The target, a two-component system response regulator from Spirochaetota: MNILIVDDKKELCDILEDFLNELNFYKIDKVYNGLEALKKIEEKKYDLMISDIKMPIMDGIELVKNIKKLNISLHIILISGQSDLIESLQNRNLGKYDFLIKPIDTKKLTEILKSIWVF

The starting design, a 94-residue minibinder: DNELLLRTLKRALKELAGSDAEMVLEKVKVLHKKYPDVSVNTILMIAVFSLKQKVVNAEMVKRYLEIFGVDEKDAKEMGKEIYEVVKIVKKHRQ

Co-folded model of the target and the binder:
């Protein structure tokens, strides 16, 4: 499974990578804004993207819109500190996304991973 | 369910902390009871990550908690308490 982690905070990317390594996911790339993420997705096939919504240059909402234009198979997990923004995305029906509200609950993340992938 | 994740993190903890693993796990459980909005799995994961760092201090652990979305006041206190046990483990394994 090829995973892309997208967050402007390098420490969060490193901690999430370490967590995923503990669950035996090792094919992980890390980028720090939506534009870098989009470039990576165009160069390489990913099975899962975990992205923060609030990022510089290209935020997670704009990233998802651009990914939708590519018509590719990609599972998306969005991380947000704002539950009302999550509701706005769901009401706009921009696709099916899993959401993590901060504080990030690794139990919830693991449940989403199990629903996508056989461990 | 979560039993696999918790077992996995406990195994990682034992590899890093040896005989100190139970002390760390007890601190994690105490912190979860005191700060119930932060799950046992999240606190344990941050403790495990902190143990893997060659250099760590209380402010760094506070920062890890804040990055995961724990508010500053709770992250400050939790970070100090997590670092206390991390420091003991690292001293024992030097």

The target site was mostly helical. Its hydrophobic residues Leu12, Ile15, Phe19 and Leu23 ran alongside acidic Glu11, Asp14, Asp18 and Glu22, near a loop from Lys102 to Asp105 and the helix that followed. All structures and binding outcomes here were predicted by computer, and none was measured. Each round changed the baseline, meaning the best design so far.

Round 1. Were Ser39Thr and Gly69Ala adopted, the target was expected to be held more weakly. In the binder's loops, Ser39 had hydrogen-bonded to target Asp105, and Gly69 had grazed target Lys102 and Pro103. The variant could not be placed reliably, leaving the cause unclear, and both changes were dropped.

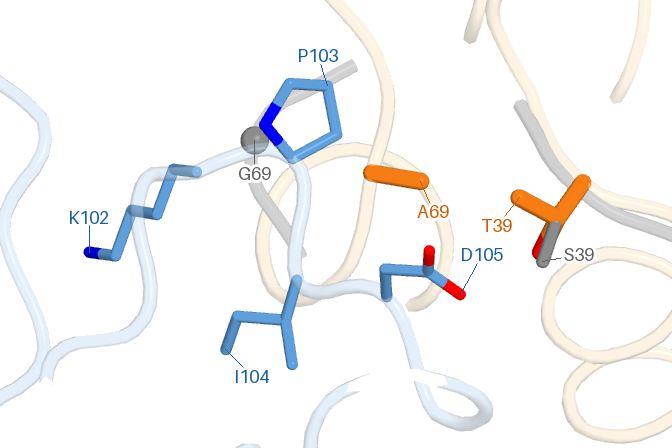
Ser39Thr and Gly69Ala overlaid on the baseline pose, with old side chains gray, new ones orange, and target Lys102 to Asp105 blue. Only one of the repeated predictions is pictured each time, with dashes for its possible hydrogen bonds; the description keeps to bonds found in a majority of the models.

Round 2. Asp1Asn with Phe49Asp versus the baseline: weaker predicted binding. Binder Asp1 had only brushed target Lys114, whereas Phe49, on helix 3, had rested against target Asp14, Ile15 and Asp18. No dependable pose emerged, but a carboxylate would plausibly be repelled by those acids. The baseline stood.

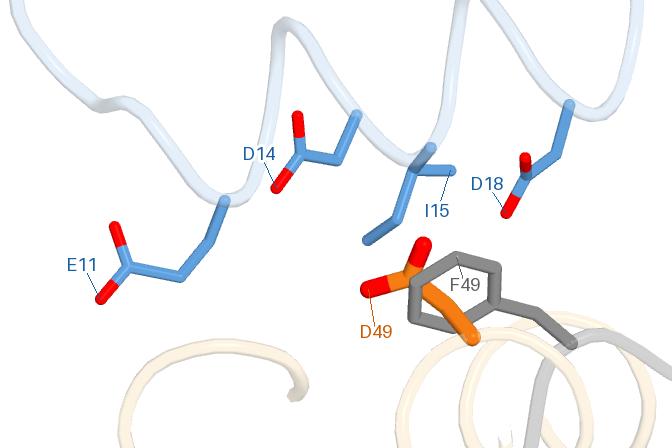
Phe49Asp beside target Glu11, Asp14, Ile15 and Asp18.

Round 3. In the Lys52Asn variant, modelled binding was weaker than in the baseline. Lys52, on binder helix 3, had formed salt bridges with target Asp18 and Glu22. The new pose was uncertain, but a short, neutral amide cannot supply that charge pairing, which probably explained the loss. Lysine stayed.

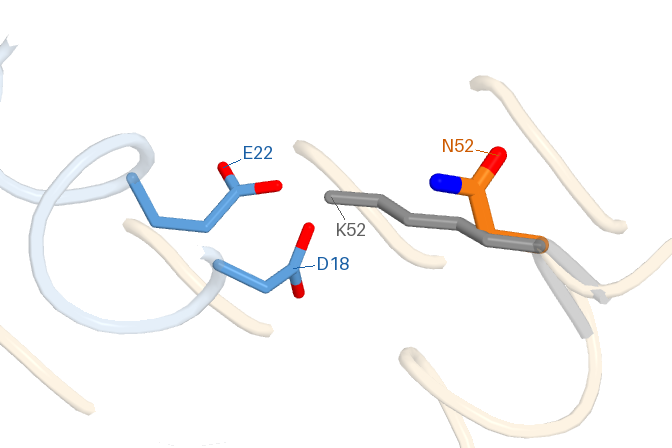
Lys52Asn overlaid on the baseline pose, with target Asp18 and Glu22.

Round 4. Met45Phe strengthened predicted binding to the target. On binder helix 3, methionine had touched target Ile15, Phe19 and Thr106; the ring met Ile15, Asp18 and Phe19. Nearby, a hydrogen bond to the backbone of target Ile104 appeared at binder Ile67 and disappeared at Thr42. The gain may have come from this broader resettling, and the variant became the baseline.

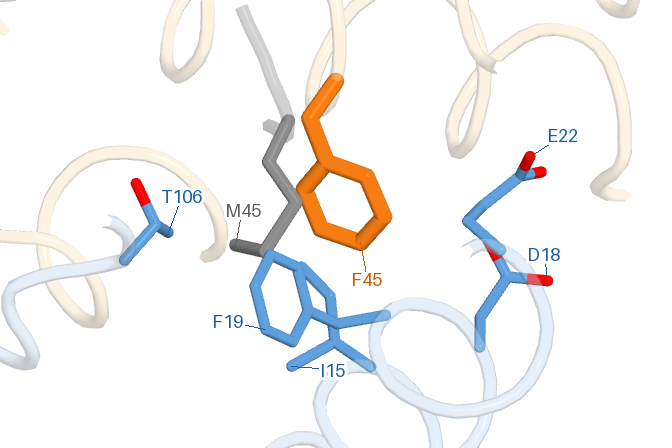
Met45Phe among target Ile15, Asp18, Phe19 and Thr106.

Round 5. Leu4Phe with Ile67Ala on the target: a large predicted improvement. On binder helix 1, Phe4 kept leucine's contact with target Phe119 and also reached Leu23. On helix 4, Ala67 still touched target Leu12 but gave up Ile15 and the backbone bond to Ile104. Wider hydrophobic coverage or reduced crowding could have helped, though neither was isolated. Both changes were carried forward.

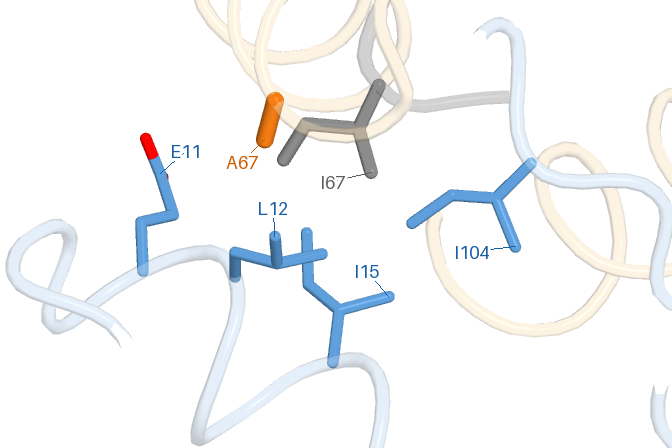
Ile67Ala beside target Glu11, Leu12, Ile15 and Ile104.

Round 6. Here, Asn41Lys with Phe49Met rendered the binder far less sticky in the prediction. On binder helix 3, Asn41 had made a backbone hydrogen bond to target Thr106 and leaned on Lys107, while Phe49 had covered target Ile15 and Asp18. Without a trustworthy pose, repulsion between lysines and loss of the ring remained guesses. Neither change was kept.

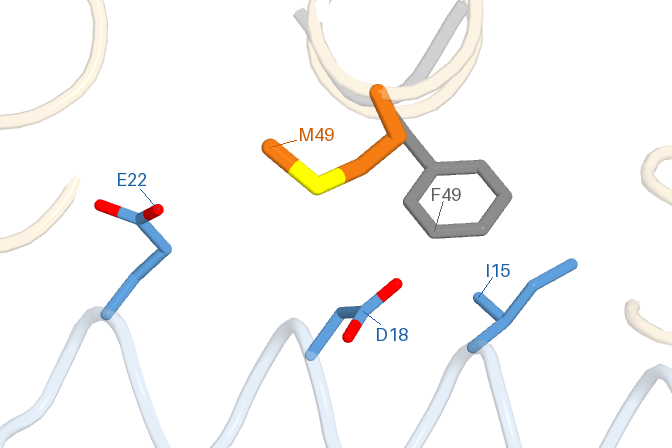
Phe49Met near target Ile15, Asp18 and Glu22.

Round 7. With Leu5Ser and Phe68Val adopted, the target was predicted to be held more tightly. Binder Ser5, on helix 1, retained target Thr110 but lost Phe19 and Thr106. Val68, on helix 4, shed the ring's packing yet preserved its backbone hydrogen bond with target Ile104. Smaller side chains perhaps let neighbours settle, as binder Glu3, Phe4 and Leu9 gained target Lys107, Lys114 and Phe19, respectively. The pair entered the baseline.

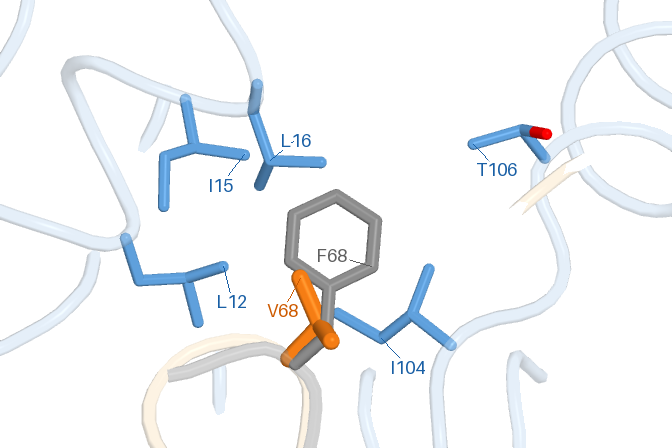
Phe68Val among target Leu12, Ile15, Leu16 and Ile104.

Round 8. Ala67Gly versus the baseline: far weaker computed binding. Binder Ala67 had sat against target Leu12, which glycine scarcely reached, and packing against target Lys107, Phe19 and Asp18 diminished elsewhere. Removing the methyl group probably cost both a hydrophobic contact and some helix stability. Alanine was retained.

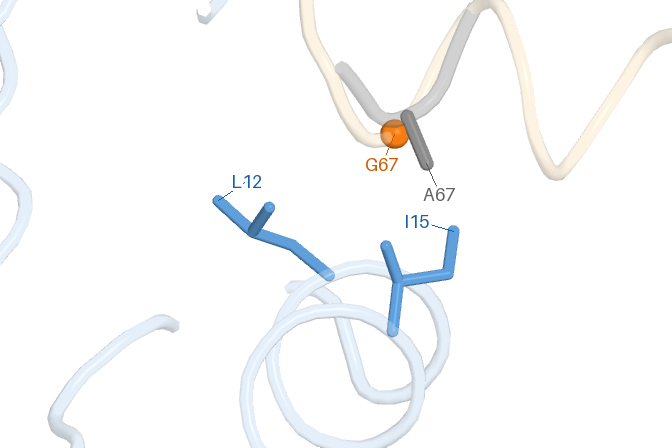
Ala67Gly beside target Leu12 and Ile15.

Round 9. In the variant with Phe45Met and Lys52Arg, predicted binding was stronger than in the baseline. The binder's restored Met45 touched target Ile15, Phe19 and Thr106, giving up Asp18. Arg52 maintained the salt bridges to target Asp18 and Glu22, and binder Ser5 gained a hydrogen bond to target Thr106. Since phenylalanine had beaten methionine earlier, either arginine's broader charged group helped or the intervening changes had shifted the preference at 45. Both changes were kept.

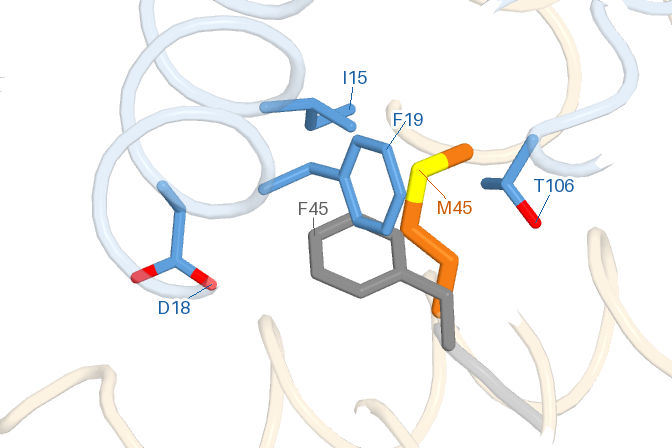
Phe45Met among target Ile15, Asp18, Phe19 and Thr106.

Round 10. Phe4Ile with Gly69Met weakened modelled binding. Binder Ile4 touched target Thr110 and Lys114 but lost the ring's contacts with Leu23 and Phe119, while Met69 settled against target Lys102. The added loop contact seemingly failed to offset the lost hydrophobic coverage, and the pair was discarded.

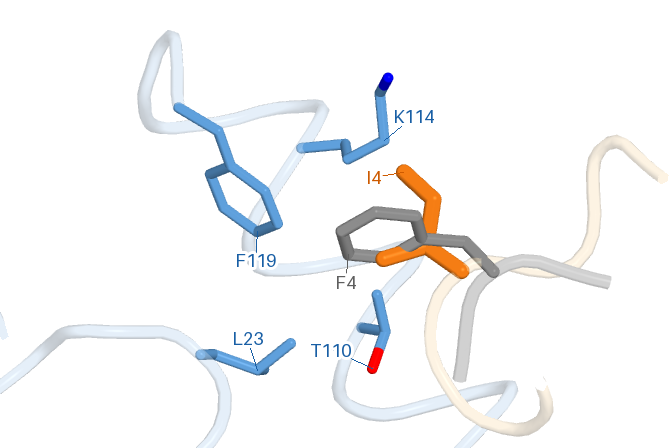
Phe4Ile with target Leu23, Thr110, Lys114 and Phe119.

Round 11. Leu9Asp with Phe49Ser on the target: a severe predicted impairment. Leu9, on binder helix 1, had lain against target Phe19 and Thr106; aspartate merely skimmed Phe19 and Glu22. Ser49 hardly reached target Ile15 and Asp18, which the ring had covered. Both changes put small polar groups where hydrophobic bulk was probably needed, and neither was kept.

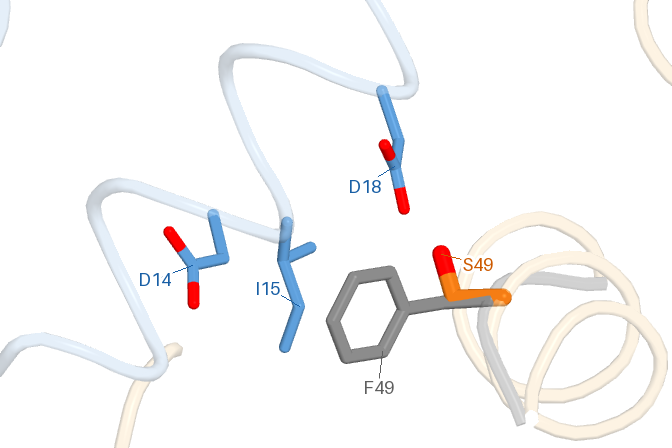
Phe49Ser beside target Asp14, Ile15 and Asp18.

Round 12. This time, Glu3Asp left the binder's predicted stickiness about the same. Either acid in this binder loop rested against target Lys107, suggesting that length mattered little. Binder Ser39 and Asn41 lost hydrogen bonds to target Asp105 and Thr106 at no evident cost. Glutamate stayed.

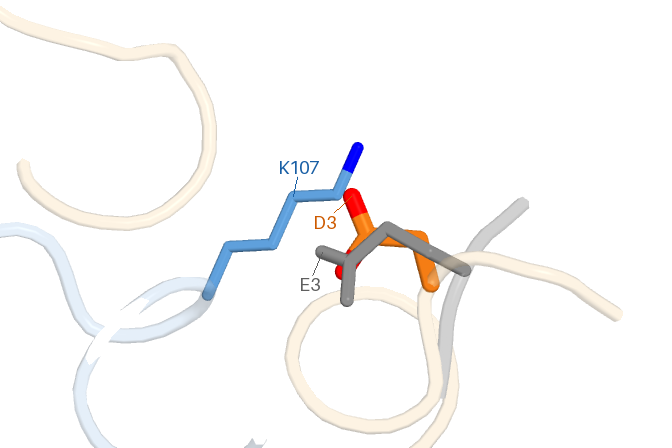
Glu3Asp next to target Lys107.

Round 13. Were Asp37Tyr adopted, the target was expected to be held about equally tightly. Tyrosine turned this binder loop's glancing touch on target Pro103 into real packing, and binder Arg63 gained a salt bridge with target Glu11. The added contacts did not explain the flat result, and the baseline remained.

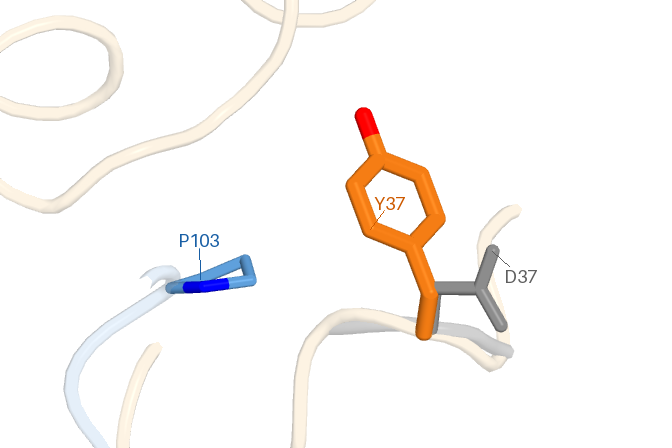
Asp37Tyr next to target Pro103.

Round 14. Arg63Ala with Ala67Gln versus the baseline: much weaker predicted binding. On binder helix 4, Arg63 had only just reached target Glu11, while Ala67 had fitted against target Glu11 and Leu12. Glutamine may have been too long or polar there, but the pose was unresolved and a positive charge had also gone. Both changes were dropped.

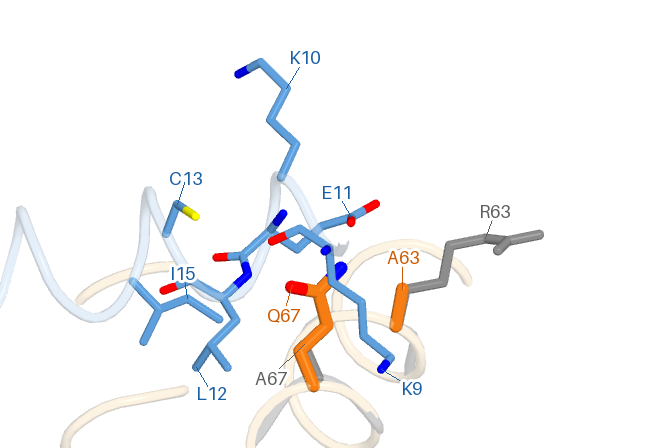
Arg63Ala and Ala67Gln overlaid on the baseline pose, near target Lys9, Glu11, Leu12 and Ile15.

Round 15. In the Ser39Lys variant, computed binding was about as strong as in the baseline. Lysine lost serine's hydrogen bond to target Asp105 and, despite its opposite charge, only grazed that residue. New contacts from binder Ser5 to target Phe19 and the Lys107 backbone may have compensated. Ser39 was retained.

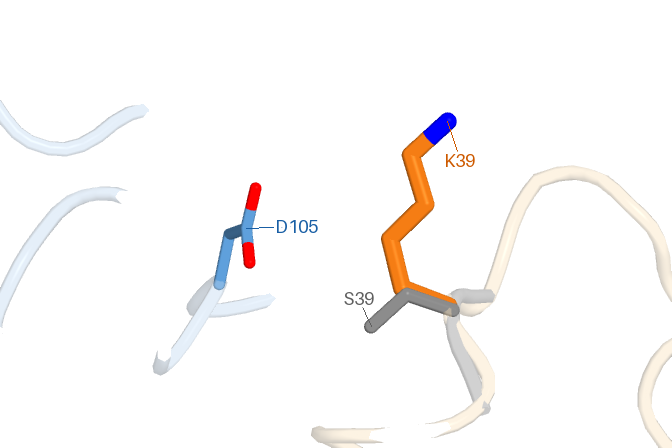
Ser39Lys next to target Asp105.

Round 16. Phe49Asn with Tyr64Phe sharply weakened predicted binding. Phe64, on binder helix 4, preserved tyrosine's contacts with target Glu11 and Ile15. Binder Asn49, however, lost target Asp14 and made little contact with Ile15 or Asp18, so position 49 was the likelier cause. The baseline held.

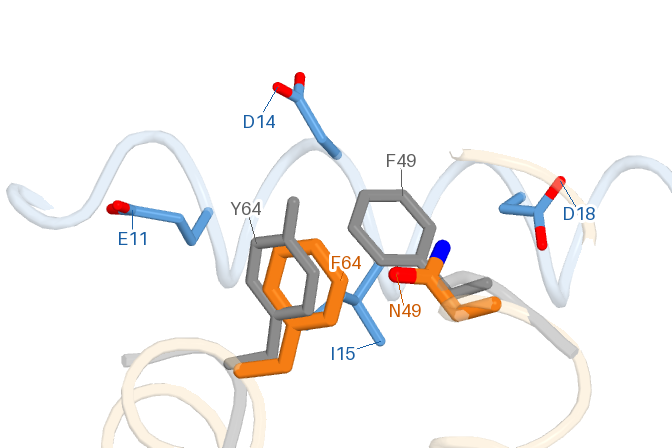
Phe49Asn and Tyr64Phe with target Glu11, Asp14, Ile15 and Asp18.

Round 17. Phe49Ile with Arg52Lys on the target: a predicted impairment. Binder Ile49 still covered target Ile15 and Asp18 but missed Asp14, while Lys52 kept the salt bridges to target Asp18 and Glu22. The shorter hydrophobic side chain, the loss of arginine, or both could have been responsible. Neither change was adopted.

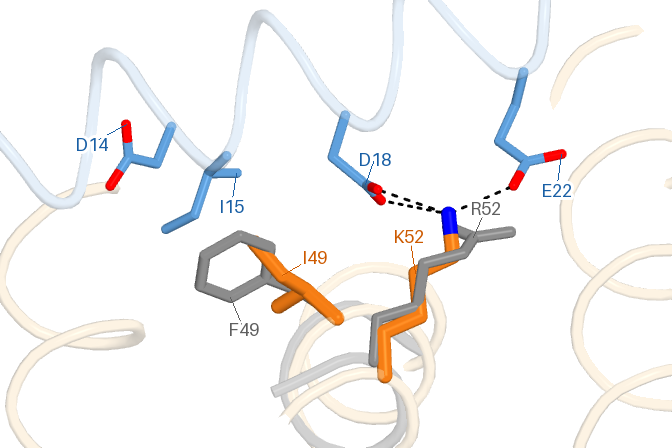
Phe49Ile and Arg52Lys with target Asp14, Ile15, Asp18 and Glu22.

The best design overall came from round 9: DNEFSLRTLKRALKELAGSDAEMVLEKVKVLHKKYPDVSVNTILMIAVFSLRQKVVNAEMVKRYLEAVGVDEKDAKEMGKEIYEVVKIVKKHRQ

It differed from the start by Leu4Phe, Leu5Ser, Lys52Arg, Ile67Ala and Phe68Val. Its predicted binding was far better, and its interface was modelled with confidence.

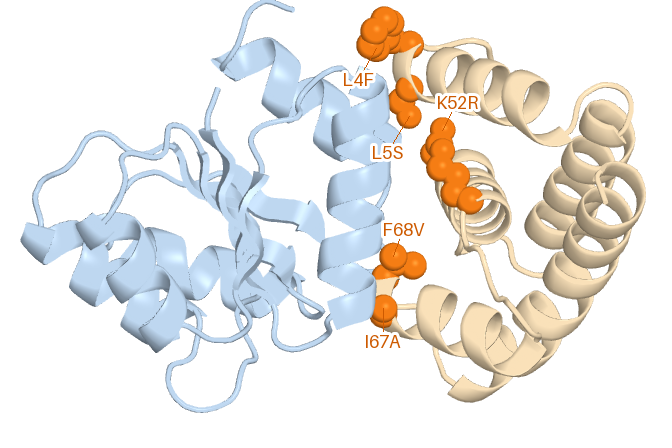
The final complex, with the target pale blue, the binder pale orange, and side chains differing from the start as orange spheres.

The predictions favored a binder that covered the target's hydrophobic strip and offered positive charge to the adjacent acids. On binder helix 3, that meant methionine or phenylalanine at 45, phenylalanine at 49 over target Ile15, and a long cation at 52, possibly best as arginine, bridging target Asp18 and Glu22. On helix 1, they favored an aromatic ring at 4 against target Leu23 and Phe119, and leucine at 9 against target Phe19. On helix 4, they favored alanine at 67 beside target Leu12, with Tyr64 on target Ile15 and the backbone of 68 bonded to target Ile104. Smaller residues at binder positions 5 and 68 did well together, while loop positions 3, 37 and 39 tolerated the substitutions tried.

The predictions argued against neutral asparagine at binder position 52, glycine at 67 and, less directly, glutamine at 67. They most consistently disfavored replacing the binder's Phe49: every variant without that ring fared worse, although each also carried a second change.